# A minibinder against an ant methyltransferase domain

The target is a methyltransferase domain-containing protein from ants (Formicidae).

Target sequence, possibly one domain of the protein: MDIGSGPGDITKEILLPFLDSNATIIGIDIMEKMVKYANETYGDGKRLKFEVLDIQTKSLPEKYISKFDHIFSFHTLQWCNDIRQIFKNIYCMLRPGKTMLILSIGHHRMLFEPLKVIMQDVRYASYMKDKSKYTGFHDSVQPDKELKEILENIGFQVQHCSHREINSFLSAKKFVSMVISQHSFAFLEQLPHNLRIEFQSEYTRICKEIQDNEYKSKQTNDELHDDKKKKDPLNYTVLVVYAQKNVL

Starting minibinder: MLRRIIRRLYDRVVDYALELLGGDEDVIELAEEVEESNDGDDDTVLNALISFIFAALFYLYFFRRRRRRRR

Here is the predicted structure of the unmutated complex.
Amino acid sequence: MDIGSGPGDITKEILLPFLDSNATIIGIDIMEKMVKYANETYGDGKRLKFEVLDIQTKSLPEKYISKFDHIFSFHTLQWCNDIRQIFKNIYCMLRPGKTMLILSIGHHRMLFEPLKVIMQDVRYASYMKDKSKYTGFHDSVQPDKELKEILENIGFQVQHCSHREINSFLSAKKFVSMVISQHSFAFLEQLPHNLRIEFQSEYTRICKEIQDNEYKSKQTNDELHDDKKKKDPLNYTVLVVYAQKNVL
Amino acid sequence: MLRRIIRRLYDRVVDYALELLGGDEDVIELAEEVEESNDGDDDTVLNALISFIFAALFYLYFFRRRRRRRR
């Protein structure tokens, strides 16, 4: 299974060839429009199909129980707020002794800090009611330790769980253009058009402020650089989880 | 065992990412960092592979959204 398969191209072009030639994949996404597109574009009715499923569901359909040898999630779980329910569902969907591989954003200042600022603005606050949806693992001190404990309590044998620092050299403008153009912020569809434009402008301003402050801090600690040094080494973290369902 | 899985995943991600994003300087630089890491220890190699996978998937996600909106 591919959790958060979106339009299906990653599932088709990366995951399907990565697996055995006899492997079959179900990609899941919460968005019906994404699933419809993925099936029309990449679905073949044999090896690859896409289905609508909220991975946070409290009522997991029986057709998914003990059906999967491998479950993947890439760039998806940072948008979720019920981590325990997600991994309970993953545990139920895996066959005994089978594995999951999760790659998720951990700490990411340019992604989450602007959201914290903007959700305090009365113009946006009513559209962003569940604030826990916009923090992911960002405010966790030891997200790998916390996640490992959750997984072990569910019944996973945790083979790997790490919190890793990643270098990023994206400009604030390029980063915001990438993030805002995504469907990651469902509340943006509910905003009046003028507020949506203002959101992008405000998000960009805050991201640029974060980068400028981070650059100045590093320059002061190490050495002075020329004004033309435009490298913005804003690091973020990722969570890497490789875990096995127990064989009970 | 995780390093081998991540290396195989990297090989698929790099093939697809370079096909679509091969002119992107950030993607090229990250791929070069992986090549430079190959003589490092297991943890250094794993970091470089994950760094590339994560960044490439982020760029591919953005690129997918743009193509979808054209339709």

None of these binders has been made or tested, and all structures and binding effects are computed predictions.

## The first helix and the target's 168–170 loop

In round 1, R8K leaves an equally good binder by prediction, and the starting design remains the incumbent. On the binder's first helix, lysine does what arginine does: it lies against target F18 and hydrogen-bonds to its backbone. Either long, positive side chain appears to serve.

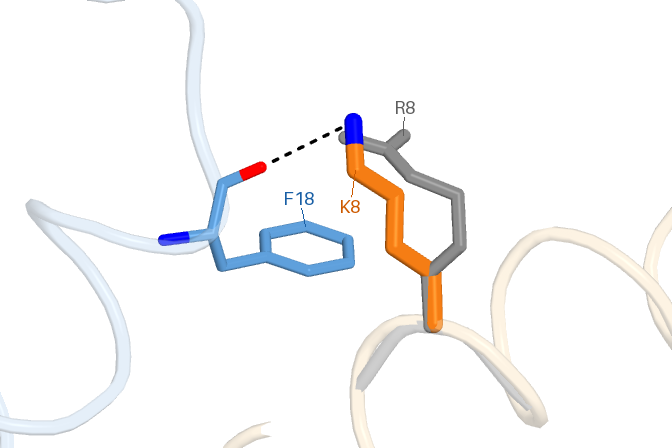
R8K beside target F18, with the old side chain in gray, the new one in orange and target residues in blue. Only one of the repeated predictions is pictured each time, with dashes for its possible hydrogen bonds; the description keeps to bonds found in a majority of the models.

In round 2, A55E is predicted to make the binder more potent, and this variant becomes the incumbent. Alanine, on the binder's third helix, scarcely reaches target Y236. Glutamate hydrogen-bonds to target S168, Y236 and the backbone of F169, and rests against L170. The gain probably comes from placing a carboxylate among previously unused hydrogen-bond donors.

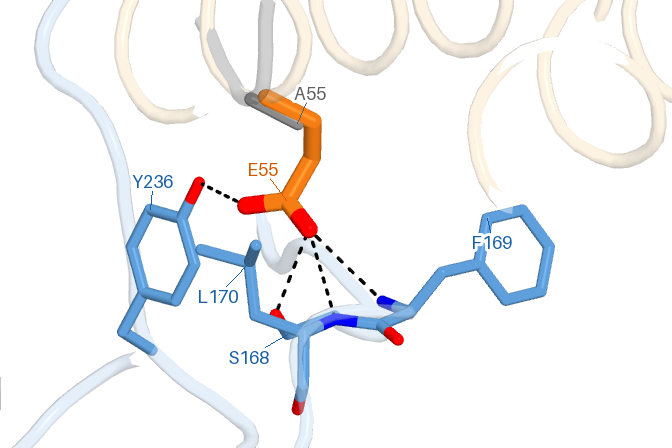
A55E with target S168, F169, L170 and Y236.

Round 3 brings D26Y+D43E+Y61K: predicted binding rises, and all three replacements are carried forward. On the second helix, binder position 26 trades a salt bridge with target K174 for a hydrogen bond to S168 and nonpolar contact with F169 and L170. Binder E43 preserves the salt bridge to target R164, and binder K61 touches target Q182 as the tyrosine does. The credit cannot be divided among them.

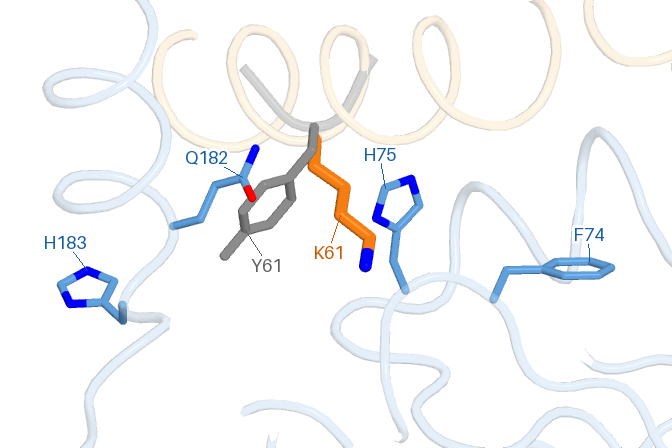
Y61K with target F74, H75, Q182 and H183.

## The middle and tail of the third helix

Round 4 tries R12K+E29H+E55A+F58Y, and the computed verdict is detrimental. Returning binder position 55 to alanine removes the hydrogen bonds to target S168 and Y236, a likely cost given round 2. Binder Y58 loses phenylalanine's contacts with target L170, F175 and V179, perhaps because a hydroxyl suits that greasy patch poorly. Binder K12 drops a hydrogen bond to the backbone of target E13, while H29 stays against target F169.

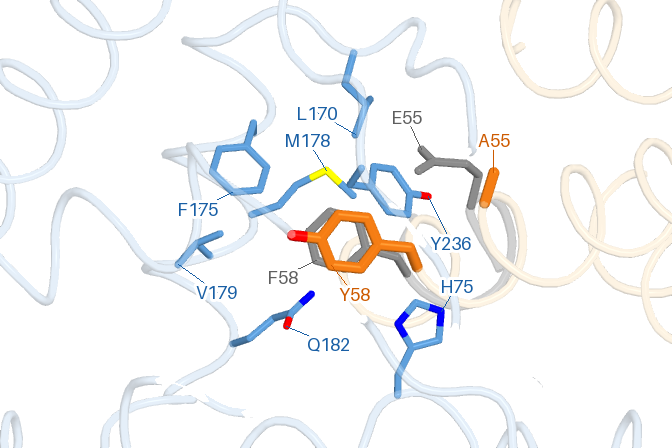
F58Y and E55A with target H75, L170, F175, M178, V179 and Y236.

With L57M in round 5, the modelled association seems to hold, and the incumbent stays. Methionine keeps leucine's contacts with target I10 and F74 and adds I14. This nonpolar site apparently accepts either shape.

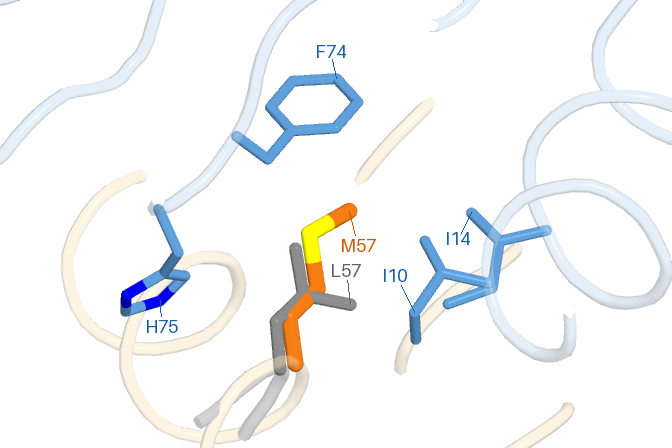
L57M with target I10, I14, F74 and H75.

In round 6, L57M+R65Y+R68Y leaves predicted binding about level, and none is retained. Binder M57 again reaches target I14. In the binder's tail, two loosely engaged arginines give way to rings: Y65 meets target P7, M34 and S181 through H183, and Y68 meets target K33, M34 and Y37. The broader contact brings no evident reward.

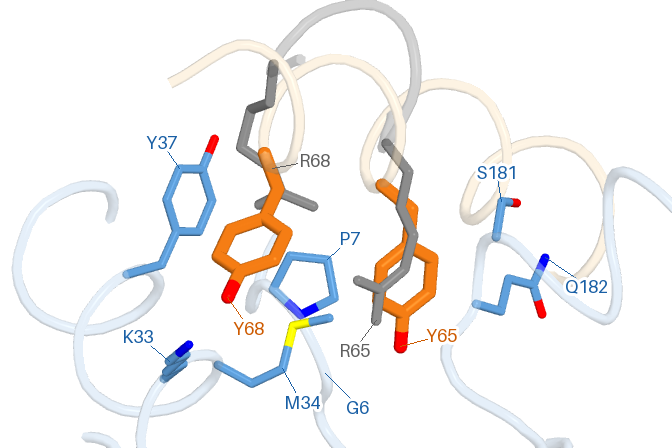
R65Y and R68Y with target P7, K33, M34, Y37, S181 and Q182.

Round 7's L9V+R12A+I50A is predicted to render the binder far less potent than the incumbent. Binder V9 still touches target F18 but no longer reaches F74. Binder A12 exchanges its contacts with target E13, P17 and F18 for one with I14, and A50 leaves target R164 and only grazes V240. Shortening these side chains plausibly leaves gaps along two helices at once.

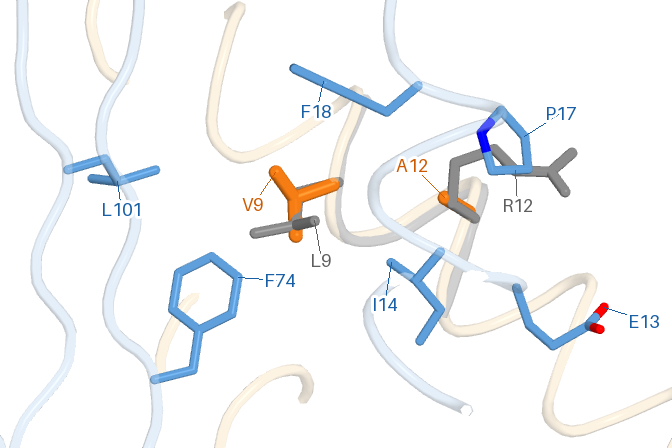
L9V and R12A with target E13, I14, P17, F18 and F74.

Round 8 takes R65Y alone: predicted binding is flat, and the incumbent stands. Where arginine only brushes the surface, tyrosine settles against target M34, S181 and H183 and hydrogen-bonds to the last. As in round 6, closer contact here does not translate into a better design.

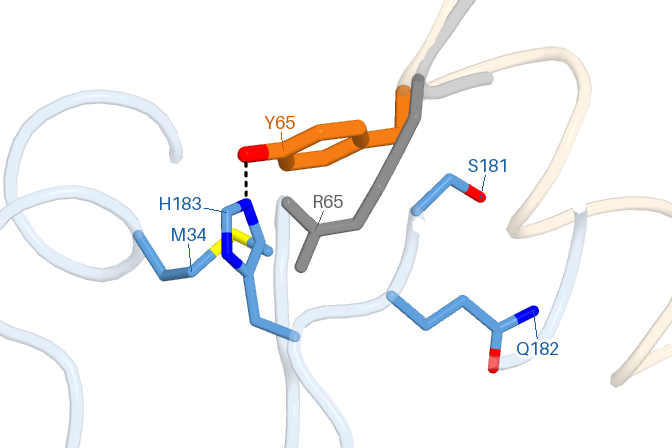
R65Y with target M34, S181, Q182 and H183.

## The target's strands and the 74–75 region

For E43L+L46M+F54D in round 9, the predicted effect is unfavorable. Binder L43 cannot form the salt bridge to target R164, and M46 also slips away from that arginine. Binder D54 hydrogen-bonds to target H75 and Y236 but gives up the ring's contacts with L103, S104 and I105. Putting a charge into this largely nonpolar site probably costs more than those bonds return.

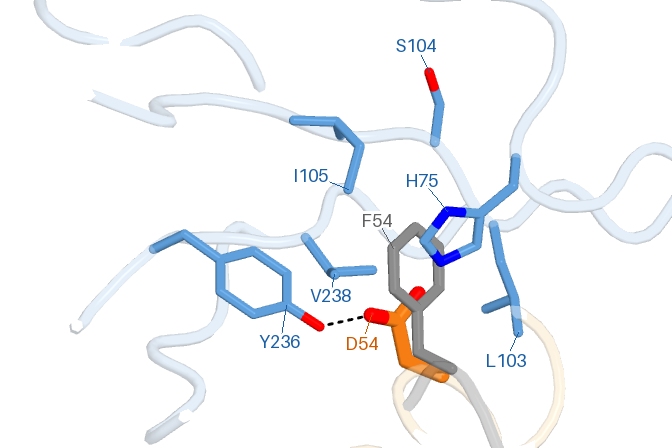
F54D with target H75, L103, S104, I105, Y236 and V238.

With I5S+E25Q+R64Y in round 10, the modelled association seems to deteriorate. Binder S5, small and polar, loses isoleucine's contact with target Y242, a plausible cause. Binder position 25 has no lasting target contact in either form. Binder Y64 stays beside target P7 and D9 and adds Y37, but forfeits the salt bridge to D9.

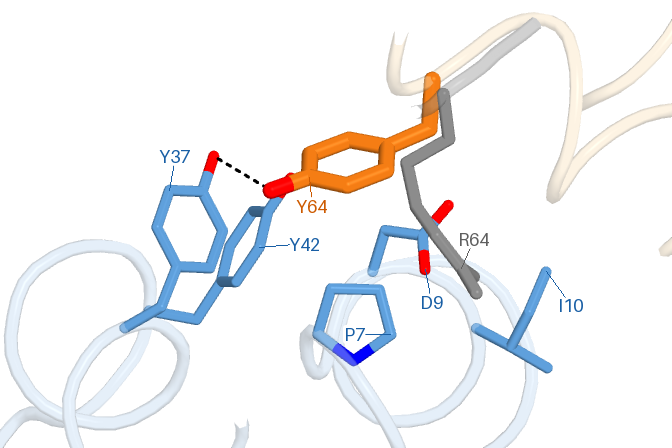
R64Y with target P7, D9, I10 and Y37.

In round 11, E29R+N47Q+R64G+R68Y yields a binder predicted to be stronger, which becomes the incumbent. Binder R29 remains against target F169. The longer Q47 keeps a hydrogen bond to the backbone of target E165 and adds one to R164, while binder Y68 lies along target K33, M34 and Y37. Binder K61, though unchanged, gains a hydrogen bond to the backbone of target F74.

Binder G64 surrenders the salt bridge to target D9, so that pair is dispensable here and is a doubtful explanation for round 10. No replacement can be credited alone, and R68Y brings no gain with its partners in round 6.

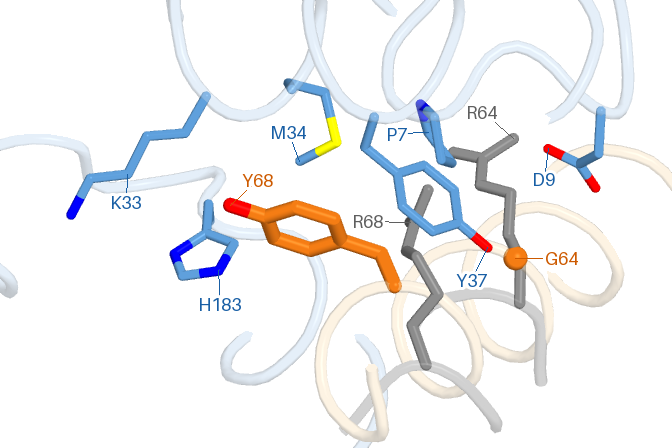
R68Y and R64G with target P7, D9, K33, M34 and Y37, the old binder superimposed on the new pose.

Round 12's R29Y+E43Y+K61T is expected to make the binder less potent than the new incumbent. Binder Y29 keeps target F169 and adds K230, but Y43 loses the salt bridge to target R164. Binder T61 seems too short to replace lysine, which reaches target I10, H75 and the backbone of F74. Either loss could explain the decline.

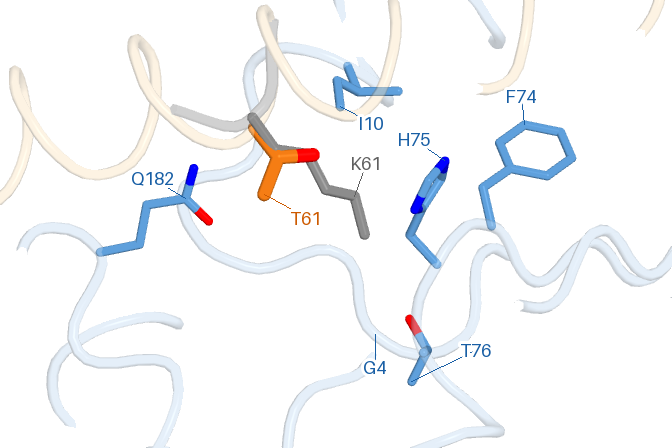
K61T with target I10, F74, H75 and Q182.

Round 13 introduces I5Y+K61W+Y68K: computed binding falls. Binder W61 touches target I10 but loses H75 and the hydrogen bond to F74, and binder K68 loses target K33. Binder Y5 adds target F18 and L101 to its contact with Y242, yet binder M1 leaves Y242. The larger residue may therefore displace the start of the helix.

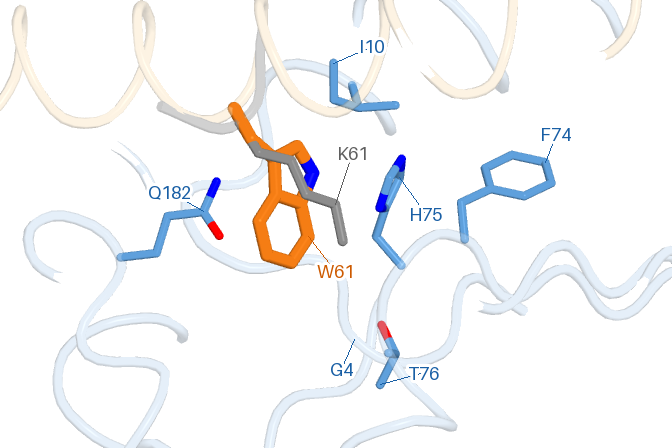
K61W with target I10, F74, H75 and Q182.

## Edges and core of the interface

For R12L+Y26D+R65Y in round 14, the predicted difference is inconsequential, and the incumbent stays. Binder L12 retains target P17 and F18, suggesting that nonpolar bulk can stand in for arginine. Binder D26 loses target L170 but forms salt bridges with K174 and K231. Binder Y65 gives up target P7 and a hydrogen bond to the backbone of Q182, while gaining H183. These exchanges may be individually minor or may cancel.

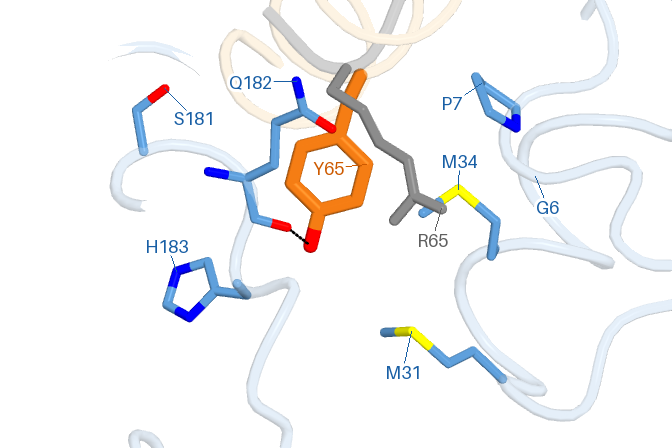
R65Y with target P7, M34, Q182 and H183.

With I5V+E33W+I50W+K61Y in round 15, the modelled association deteriorates sharply. Binder V5 only skims target Y242, and W33 finds no lasting partner. Binder W50 adds target L103 to R164 and V240, while Y61 preserves lysine's contacts, including the hydrogen bond. The direct contacts do not explain so large a drop. Crowding by W50 is one possibility, since binder L9 also loses target F18 and binder F54 loses target S104.

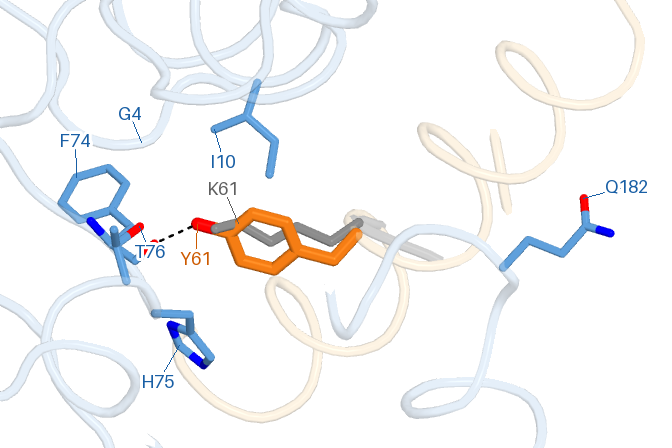
K61Y with target I10, F74 and H75.

In round 16, L9A+E43Q+L60F leaves a far weaker binder by prediction. Binder A9 loses target F74 and hardly reaches F18, echoing the shortening in round 7. Binder Q43 reduces the salt bridge with target R164 to a neutral hydrogen bond, while F60 gains contact with target I10. A cavity at position 9 and the missing charge are the likeliest causes, though neither is isolated.

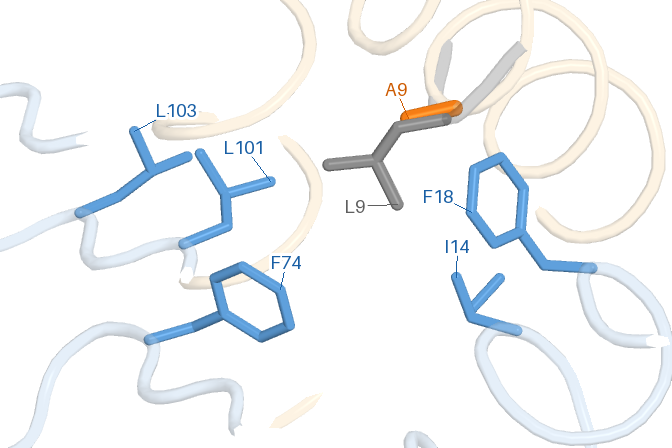
L9A with target I14, F18, F74 and L101.

In round 17, F62Q is predicted to leave the binder about as potent, and the incumbent stands. Glutamine keeps the contact with target M178 and loses S181. An aromatic ring seems unnecessary at this position on the third helix.

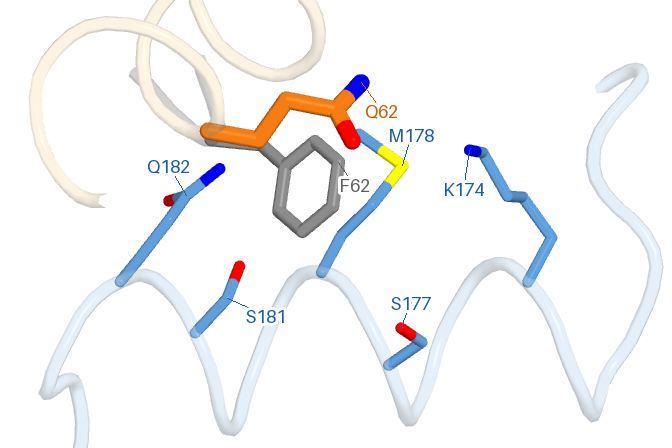
F62Q with target S177, M178, S181 and Q182.

## What the target asks of a binder

The best design is that of round 11, carrying D26Y+E29R+D43E+N47Q+A55E+Y61K+R64G+R68Y. It is predicted to bind far better than the starting design, with a confidently modelled interface.

Final sequence: MLRRIIRRLYDRVVDYALELLGGDEYVIRLAEEVEESNDGDDETVLQALISFIFEALFYLKFFGRRRYRRR

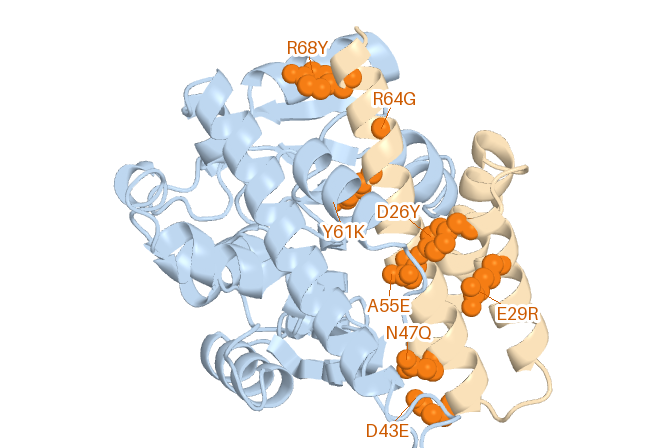
The final complex, with the target in pale blue, the binder in pale orange and side chains that differ from the start as orange spheres.

The predictions favor a well-fitted nonpolar core: binder I5 against target Y242, L9 against F18 and F74, I50 against V240, F54 against L103 and V238, and F58 against L170, F175 and V179. Designs that shrink, enlarge or add polarity to these binder residues all fare worse, although always with other replacements present.

Around that core, the predictions favor polar side chains with definite partners. The clearest is binder E55, which hydrogen-bonds to target S168 and Y236 and is the only gain demonstrated in isolation. Grouped replacements also support an acid at binder position 43 facing target R164, and lysine at 61 near target F74 and H75. Binder Q47 and Y68 belong to an improved design, but their separate worth is unknown.

Binder positions 8, 57, 62 and 65 each accept the single replacement tried, offering latitude but no predicted gain. The things to avoid are cavities in the core, a charge at binder position 54, loss of the acids at 43 and 55, and large rings introduced merely to add contact.